# Minibinder interface with a DUF305 domain-containing protein

Target, a DUF305 domain-containing protein from Rhodobacterales: MPFKRGAIALVLIFPFGAFAQSMQGMDHGAHASDSMSALMAPMDYMMQDMADIESSGNPDADFLLMMIPHHQSAIDMAMVVLEQGEDAETADIARKIIEDQEREITQMKAALQELGIDLSDG

Starting binder, 77 residues: ERRRNRRREELRRRAQRQYMETFSKAMEIFEQILELFERAASGDGDDEVDEDEFARLWKEFKEVVEEHERLKKELNQ

Predicted starting complex, target first:
């Protein structure tokens, strides 16, 4: 089945790999900043949620199932910024991220239902 | 007791490094999965995802996350 980009604009592919690689050079036992730890927690939850997904046998559905926790992680990181940050322009960016990602999650859940995927199991 | 404390500290530092390595590896695999779908979507007349490659990357992702979770539990002890 072809994957189409039309209704779901996955605009924000954050380079999490590069971020995590820069963190590898740090002494995390004593020197990780509170803000960096707060930003890492959503990504940790994302990894757990993604790993728990059972394949549906449909790659379109599996992609969408994987993208929902990815979008939720971006929302959660933006919420950390709103809670701990002080810069107004950055806060405006975070609010827009939350709004856009929530809309996309709604669209992805609707698409999964059309593909016959049951989302009621939490 | 001093020797036991040094060994415990060394094991903890090693686990912390491995924890971050599995974090980074999992994110790299996730990015490769995204690139696989982007390549399929950008081709003229061929918009199929390579299902064998997707399944392989997804399996590897799950294995790395399992090790990451094991290391997280180890560090909480």
């Amino acid at each position: 089945m072809p994957f189409k980009r039309g209704a779901i604009a996955l605009v924000l592919i954050f380079p999490f790999g590069a971020f995590a690689q820069s963190m590898q050079g740090m002494d995390h036992g004593a020197h990780a900043s509170d803000s960096m730890s707060a930003l890492m927690a959503p990504m940790d939850y994302m990894m757990q949620d993604m790993a728990d997904i059972e394949s549906s046998g449909n790659p379109d559905a599996d992609f969408l199932l994987m993208m929902i926790p990815h979008h939720q992680s971006a929302i959660d990181m933006a919420m950390v910024v709103l809670e701990q940050g002080e810069d107004a322009e950055t806060a405006d960016i975070a609010r827009k991220i939350i709004e856009d990602q929530e809309r996309e999650i709604t669209q992805m859940k609707a698409a999964l239902q059309e593909l016959g995927i049951d989302l009621s199991d939490g | 007791e001093r020797r036991r404390n040094r060994r415990r500290e060394e094991l903890r530092r090693r686990a912390q490094r491995q924890y971050m390595e599995t974090f980074s590896k999992a994110m790299e695999i996730f990015e490769q999965i995204l690139e696989l779908f982007e390549r399929a979507a950008s081709g003229d007349g061929d918009d199929e995802v390579d299902e064998d490659e997707f399944a392989r990357l997804w399996k590897e992702f799950k294995e790395v996350v399992e090790e990451h979770e094991r290391l997280k539990k180890e560090l909480n002890q």

The site was a mostly helical surface rich in methionine, including target M40, M43, M47, M50 and M66, with acidic D44 and D62 nearby. The binder met it with two helices joined by a loop. All structures and binding effects here were computed, and none were measured.

In each trial, a script made two swaps in the template, the best binder so far.

## The helix faces and the loop

Trial 1, S24L with F61L, was likely a large setback. In the template, S24 on helix 1 had rested against target A20, and F61 on helix 2 against target M50. The variant had no reliable docked position, so its contacts could not explain the drop.

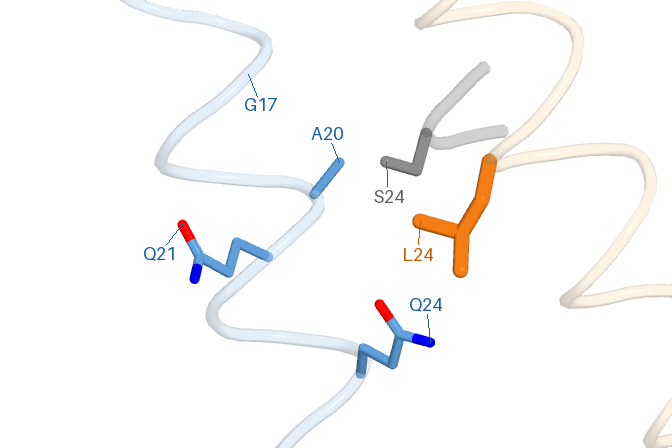
S24L near target G17, A20, Q21 and Q24, with the old side chain gray, the new one orange and target residues blue. Only one of the repeated predictions is pictured each time, with dashes for its possible hydrogen bonds; the text follows the consensus of the predictions, so the two can differ.

In trial 2, D47S with E51P likely tied with the template on binding. Loop residue 47 traded a salt bridge to target K4 for a backbone hydrogen bond to target R5, while proline on helix 2 only grazed target P59, where glutamate had packed. The starting design remained the template.

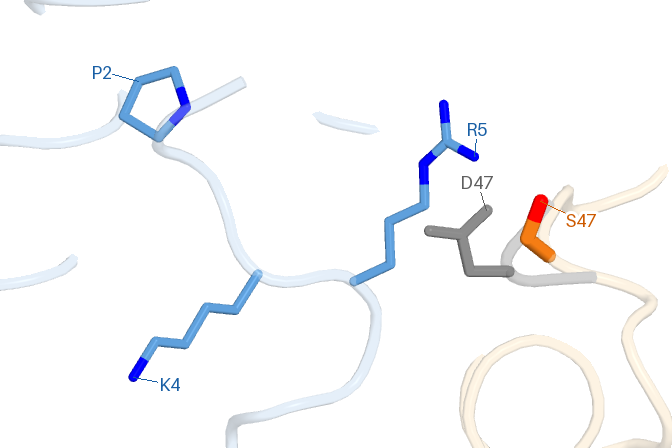
D47S beside target P2, K4 and R5.

Given E28M and F30L in trial 3, the binder would likely bind no differently. On helix 1, M28 reached target G17, where glutamate had made no steady contact. L30 kept target M50 but exchanged M66 and H70 for F16 and M46, so new packing may have offset the old.

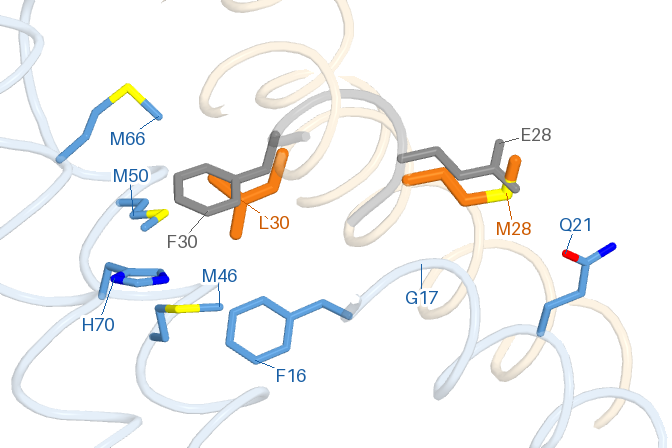
F30L and E28M among target F16, G17, M46, M50, M66 and H70.

Trial 4, M27K with E28D, retained the template's predicted affinity. M27 had lain against target F16, M46 and M47, whereas lysine kept only F16. Position 28 stayed clear of the target. The contacts did not explain why losing this hydrophobic packing cost so little.

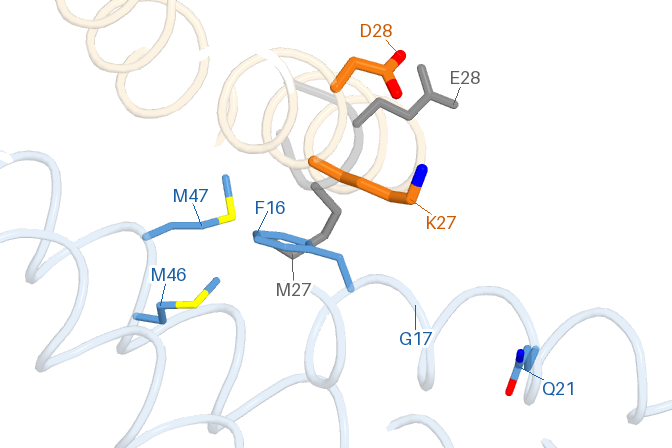
M27K and E28D near target F16, G17, M46 and M47.

Predicted affinity after E31T and F54Y, in trial 5, was reduced. E31 on helix 1 had hydrogen-bonded to the backbone of target F16 and G17, and the shorter threonine only brushed G17. On helix 2, Y54 gained a hydrogen bond to target D62 but lost the phenylalanine's packing on P59. Either loss could have been responsible.

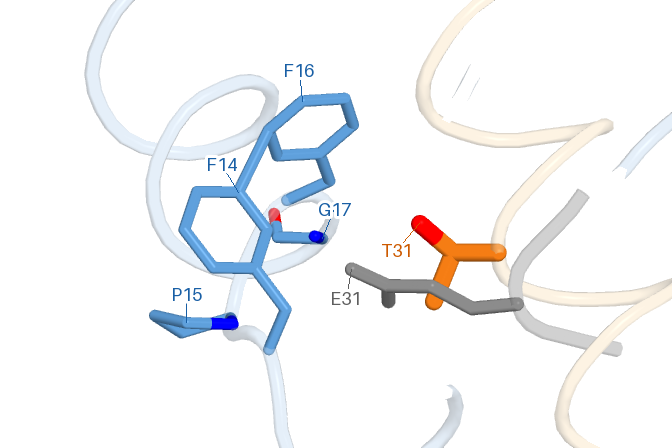
E31T next to target F14, P15, F16 and G17.

The trial 6 variant, E21K with D47Q, was modelled as no different in binding. K21 on helix 1 loosened the contact glutamate had made with target Q24, and Q47 gave up the salt bridge to target K4. That bridge again appeared dispensable.

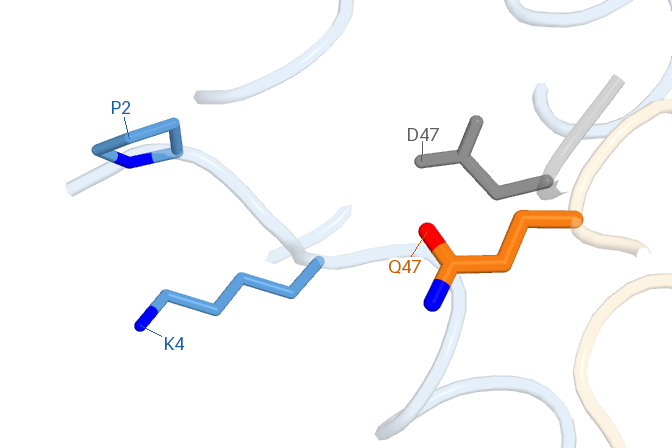
D47Q beside target P2 and K4.

## Around the target's M40 to Q48 stretch

Trial 7, Y19D with E28R, was likely a setback. Y19 on helix 1 had hydrogen-bonded to target D44, while aspartate made no steady contact and placed a like charge nearby. Position 28 was free of the target before and after, making Y19D the more plausible cause.

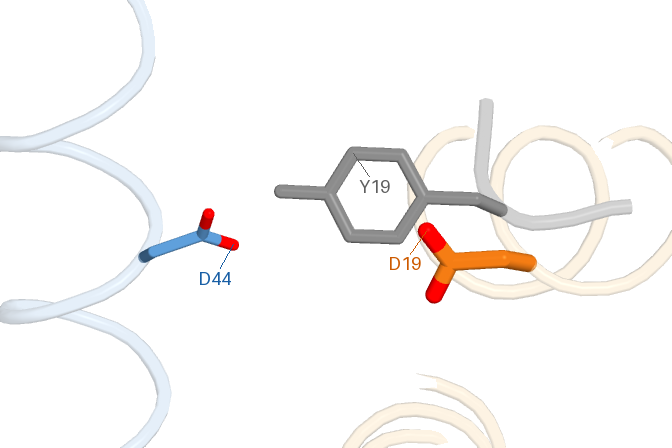
Y19D and target D44.

Against the template, F23W with D47M in trial 8 likely lost on binding. F23 on helix 1 had nestled among target A20, M40, M43 and M47. Tryptophan kept the methionines but lost A20, perhaps fitting poorly with its larger ring. In the loop, M47 replaced the salt bridge with packing on target F3 and R5.

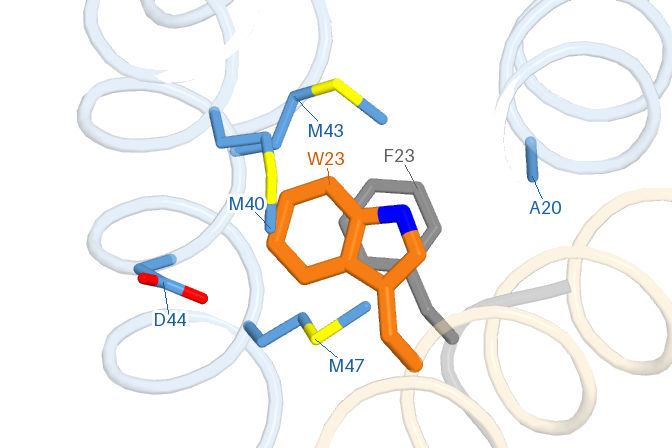
F23W among target A20, M40, M43, D44 and M47.

With A26S and E69R in trial 9, the binder would likely hold the target about as well. S26 on helix 1 packed against target M47, which alanine had only skimmed. On helix 2, E69 had hardly reached target Q48, but arginine hydrogen-bonded to it and formed a salt bridge with target D52. Such polar contacts may gain little because water competes for them.

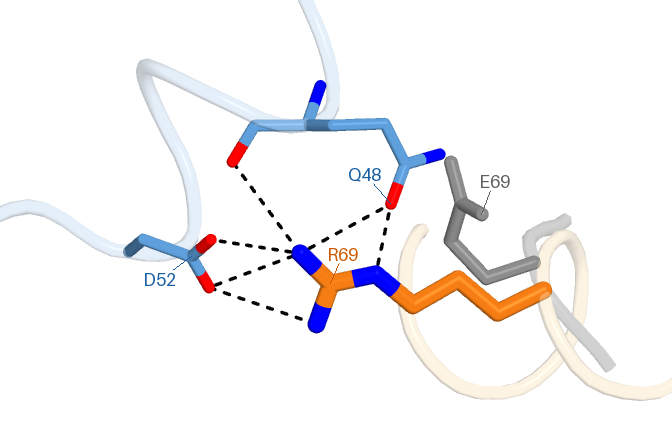
E69R with target Q48 and D52.

Trial 10, M20F with E28R, kept predicted affinity at the template's level. On helix 1, phenylalanine covered target M23 and M40 as methionine had, and R28 just grazed target Q24. This tolerance of E28R pointed further toward Y19D as the problem in trial 7.

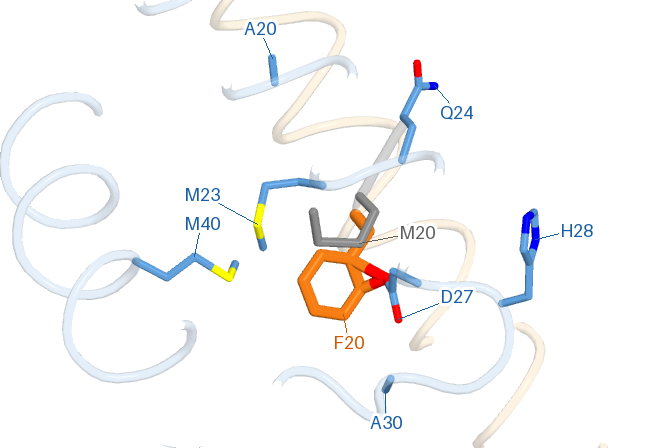
M20F near target A20, M23, Q24 and M40.

## Helix 1 opposite target P59 and A20

Expected affinity after F37M and D47A, in trial 11, was lower. F37 had spanned target P59 and F63, whereas methionine touched only F63. A47 lost the salt bridge to target K4, but earlier trials had tolerated that, so the missing ring was the likelier cause.

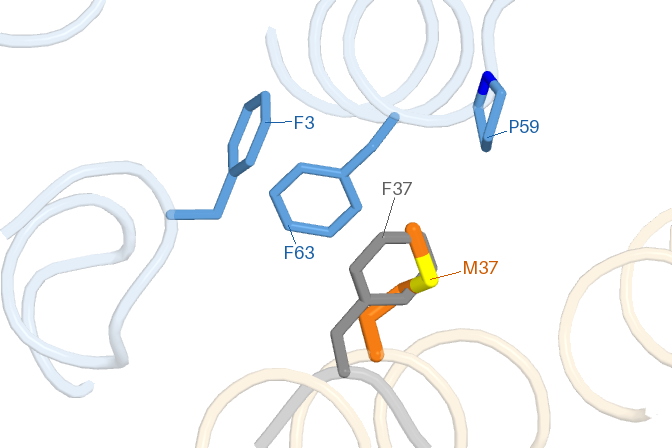
F37M beside target F3, P59 and F63.

The trial 12 variant, S24Q with F37I, came out in the model as a weaker binder. Q24 kept the serine's contact with target A20 and added Q21. I37 touched target F3 and F63 but, like methionine, missed P59, suggesting that a flat ring bridged this patch better.

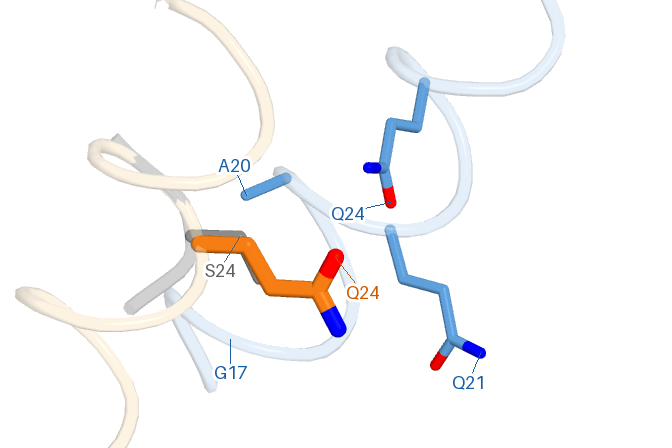
S24Q near target G17, A20, Q21 and Q24.

Trial 13, S24R with D47V, was likely a wash. Neither new side chain held steady contact, so the packing on target A20 and the salt bridge to target K4 both went. Position 24 could apparently take a long side chain, which shifted suspicion toward F61L in trial 1 and F37I in trial 12.

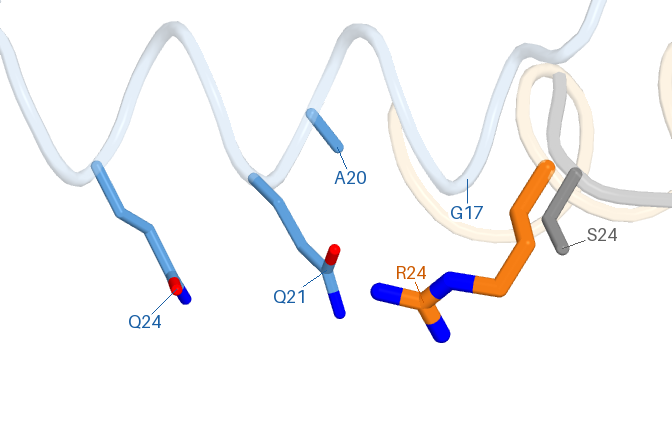
S24R near target G17, A20, Q21 and Q24.

## Hydrophobic packing and the contacts with target D44

In trial 14, V49F with W58F likely beat the template on binding. V49 in the loop had made no steady contact, but phenylalanine reached target P59. On helix 2, F58 kept the tryptophan's contacts with target I53 and M66, and binder A41 and F61 gained packing on target F3 and A51, respectively. The new ring against proline was a plausible source of the gain, though neither swap was tested alone. This variant became the template.

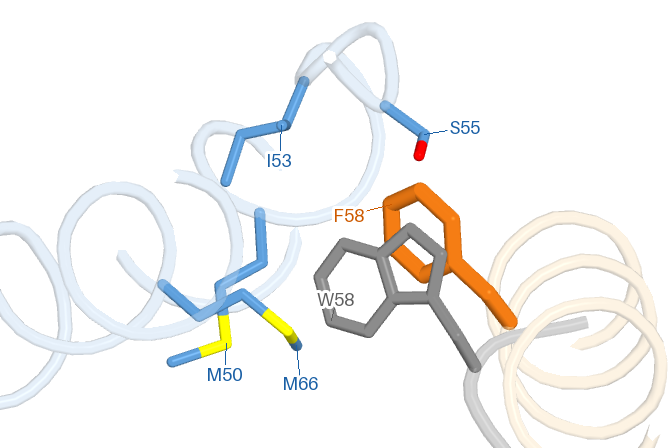
W58F among target M50, I53, S55 and M66.

Given Y19R and M20F in trial 15, the binder would likely bind far worse. R19 replaced the tyrosine's hydrogen bond to target D44 with a salt bridge, and F20 added target Q24 to its M23 and M40 contacts. Binder E31 lost its bond to the backbone of target G17. Since M20F had been tolerated on the earlier template, Y19R was the main suspect, implying that opposite charge could not replace the tyrosine ring.

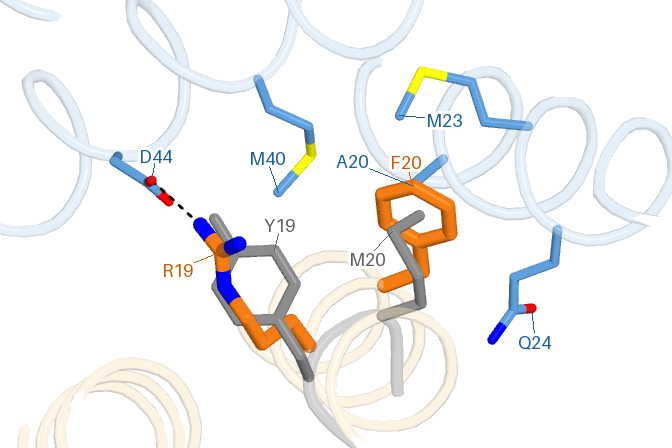
M20F and Y19R near target A20, M23, Q24, M40 and D44.

Trial 16, E38R with V65I, diminished predicted affinity relative to the template. R38 on helix 1 lost the glutamate's faint contact with target I8. On helix 2, I65 sat against target M47 and A51 as valine had, but binder F61 lost target A51 and binder E69 lost a hydrogen bond to target Q48. The extra methyl group may have crowded the interface.

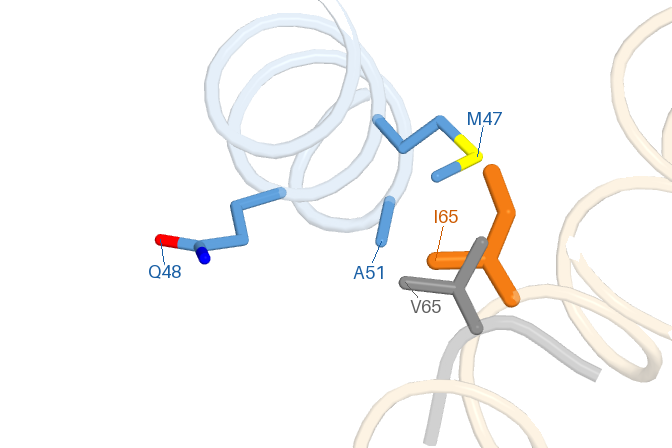
V65I beside target M47, Q48 and A51.

Computed affinity after F23M and F61M, in trial 17, was reduced, and the binder shifted on the target. Position 23 kept target M43 and gained D44, but lost A20, M40 and M47. Position 61, previously packed against target M47, M50 and A51, only skimmed M50. Flexible chains seemed to fill these methionine-lined surfaces less well than rigid rings.

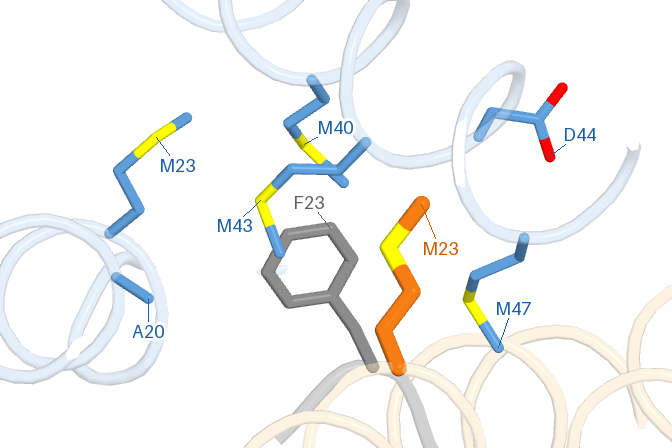
F23M among target A20, M23, M40, M43, D44 and M47.

The trial 18 variant, A41F with E69M, was modelled as a stronger binder. A41 on helix 1 had touched target F3 and I8, while phenylalanine kept F3 and reached D60 and F63. M69 left target Q48 to pack against D44, as binder K72 now also did. Added aromatic packing and one less negative charge near target D44 could each have helped. Both swaps were kept.

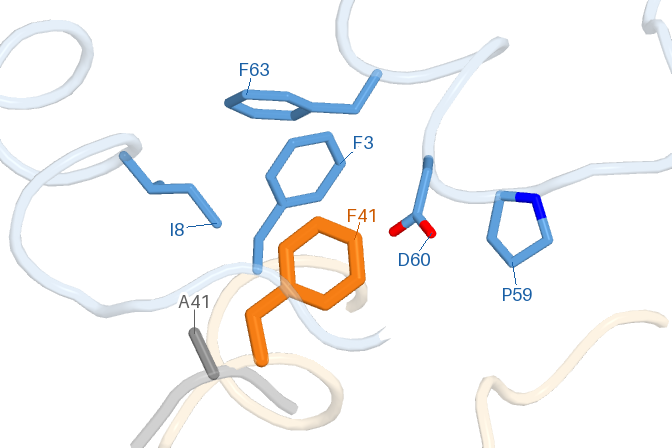
A41F among target F3, I8, P59, D60 and F63.

## The resulting complex

The best design carried A41F, V49F, W58F and E69M. It was predicted to bind far better than the starting design, with a confidently modelled interface.

Final binder: ERRRNRRREELRRRAQRQYMETFSKAMEIFEQILELFERAFSGDGDDEFDEDEFARLFKEFKEVVEEHMRLKKELNQ

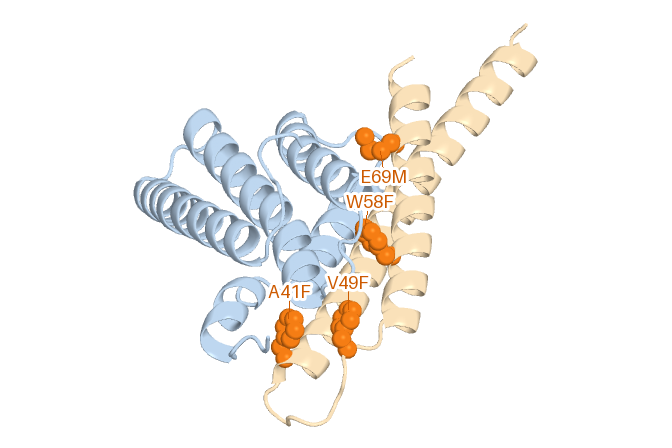
The whole final complex, with the target pale blue, the binder pale orange and side chains that differ from the start as orange spheres.

## What the target wants

The predictions favored aromatic rings spread along the target's hydrophobic surface. Binder F23 sat among target M40, M43 and M47, F61 lay against target M50 and A51, and F37 bridged target P59 and F63. The gains came with phenylalanine at binder positions 41 and 49, around that same P59 and F63 patch, alongside F58 and M69.

At target D44, the models preferred binder Y19, which offered both packing and a hydrogen bond, with binder H68 and K72 adding polar contacts. They also favored keeping binder E31 at the target backbone near G17 and a compact valine at position 65.

Changes to avoid, all inferred from paired swaps, were a charge at binder position 19, an aliphatic side chain at 23, 37 or 61, and extra bulk at 23 or 65. Binder positions 28 and 47 accepted varied side chains, and no added salt bridge on its own made a convincing case for stronger predicted binding.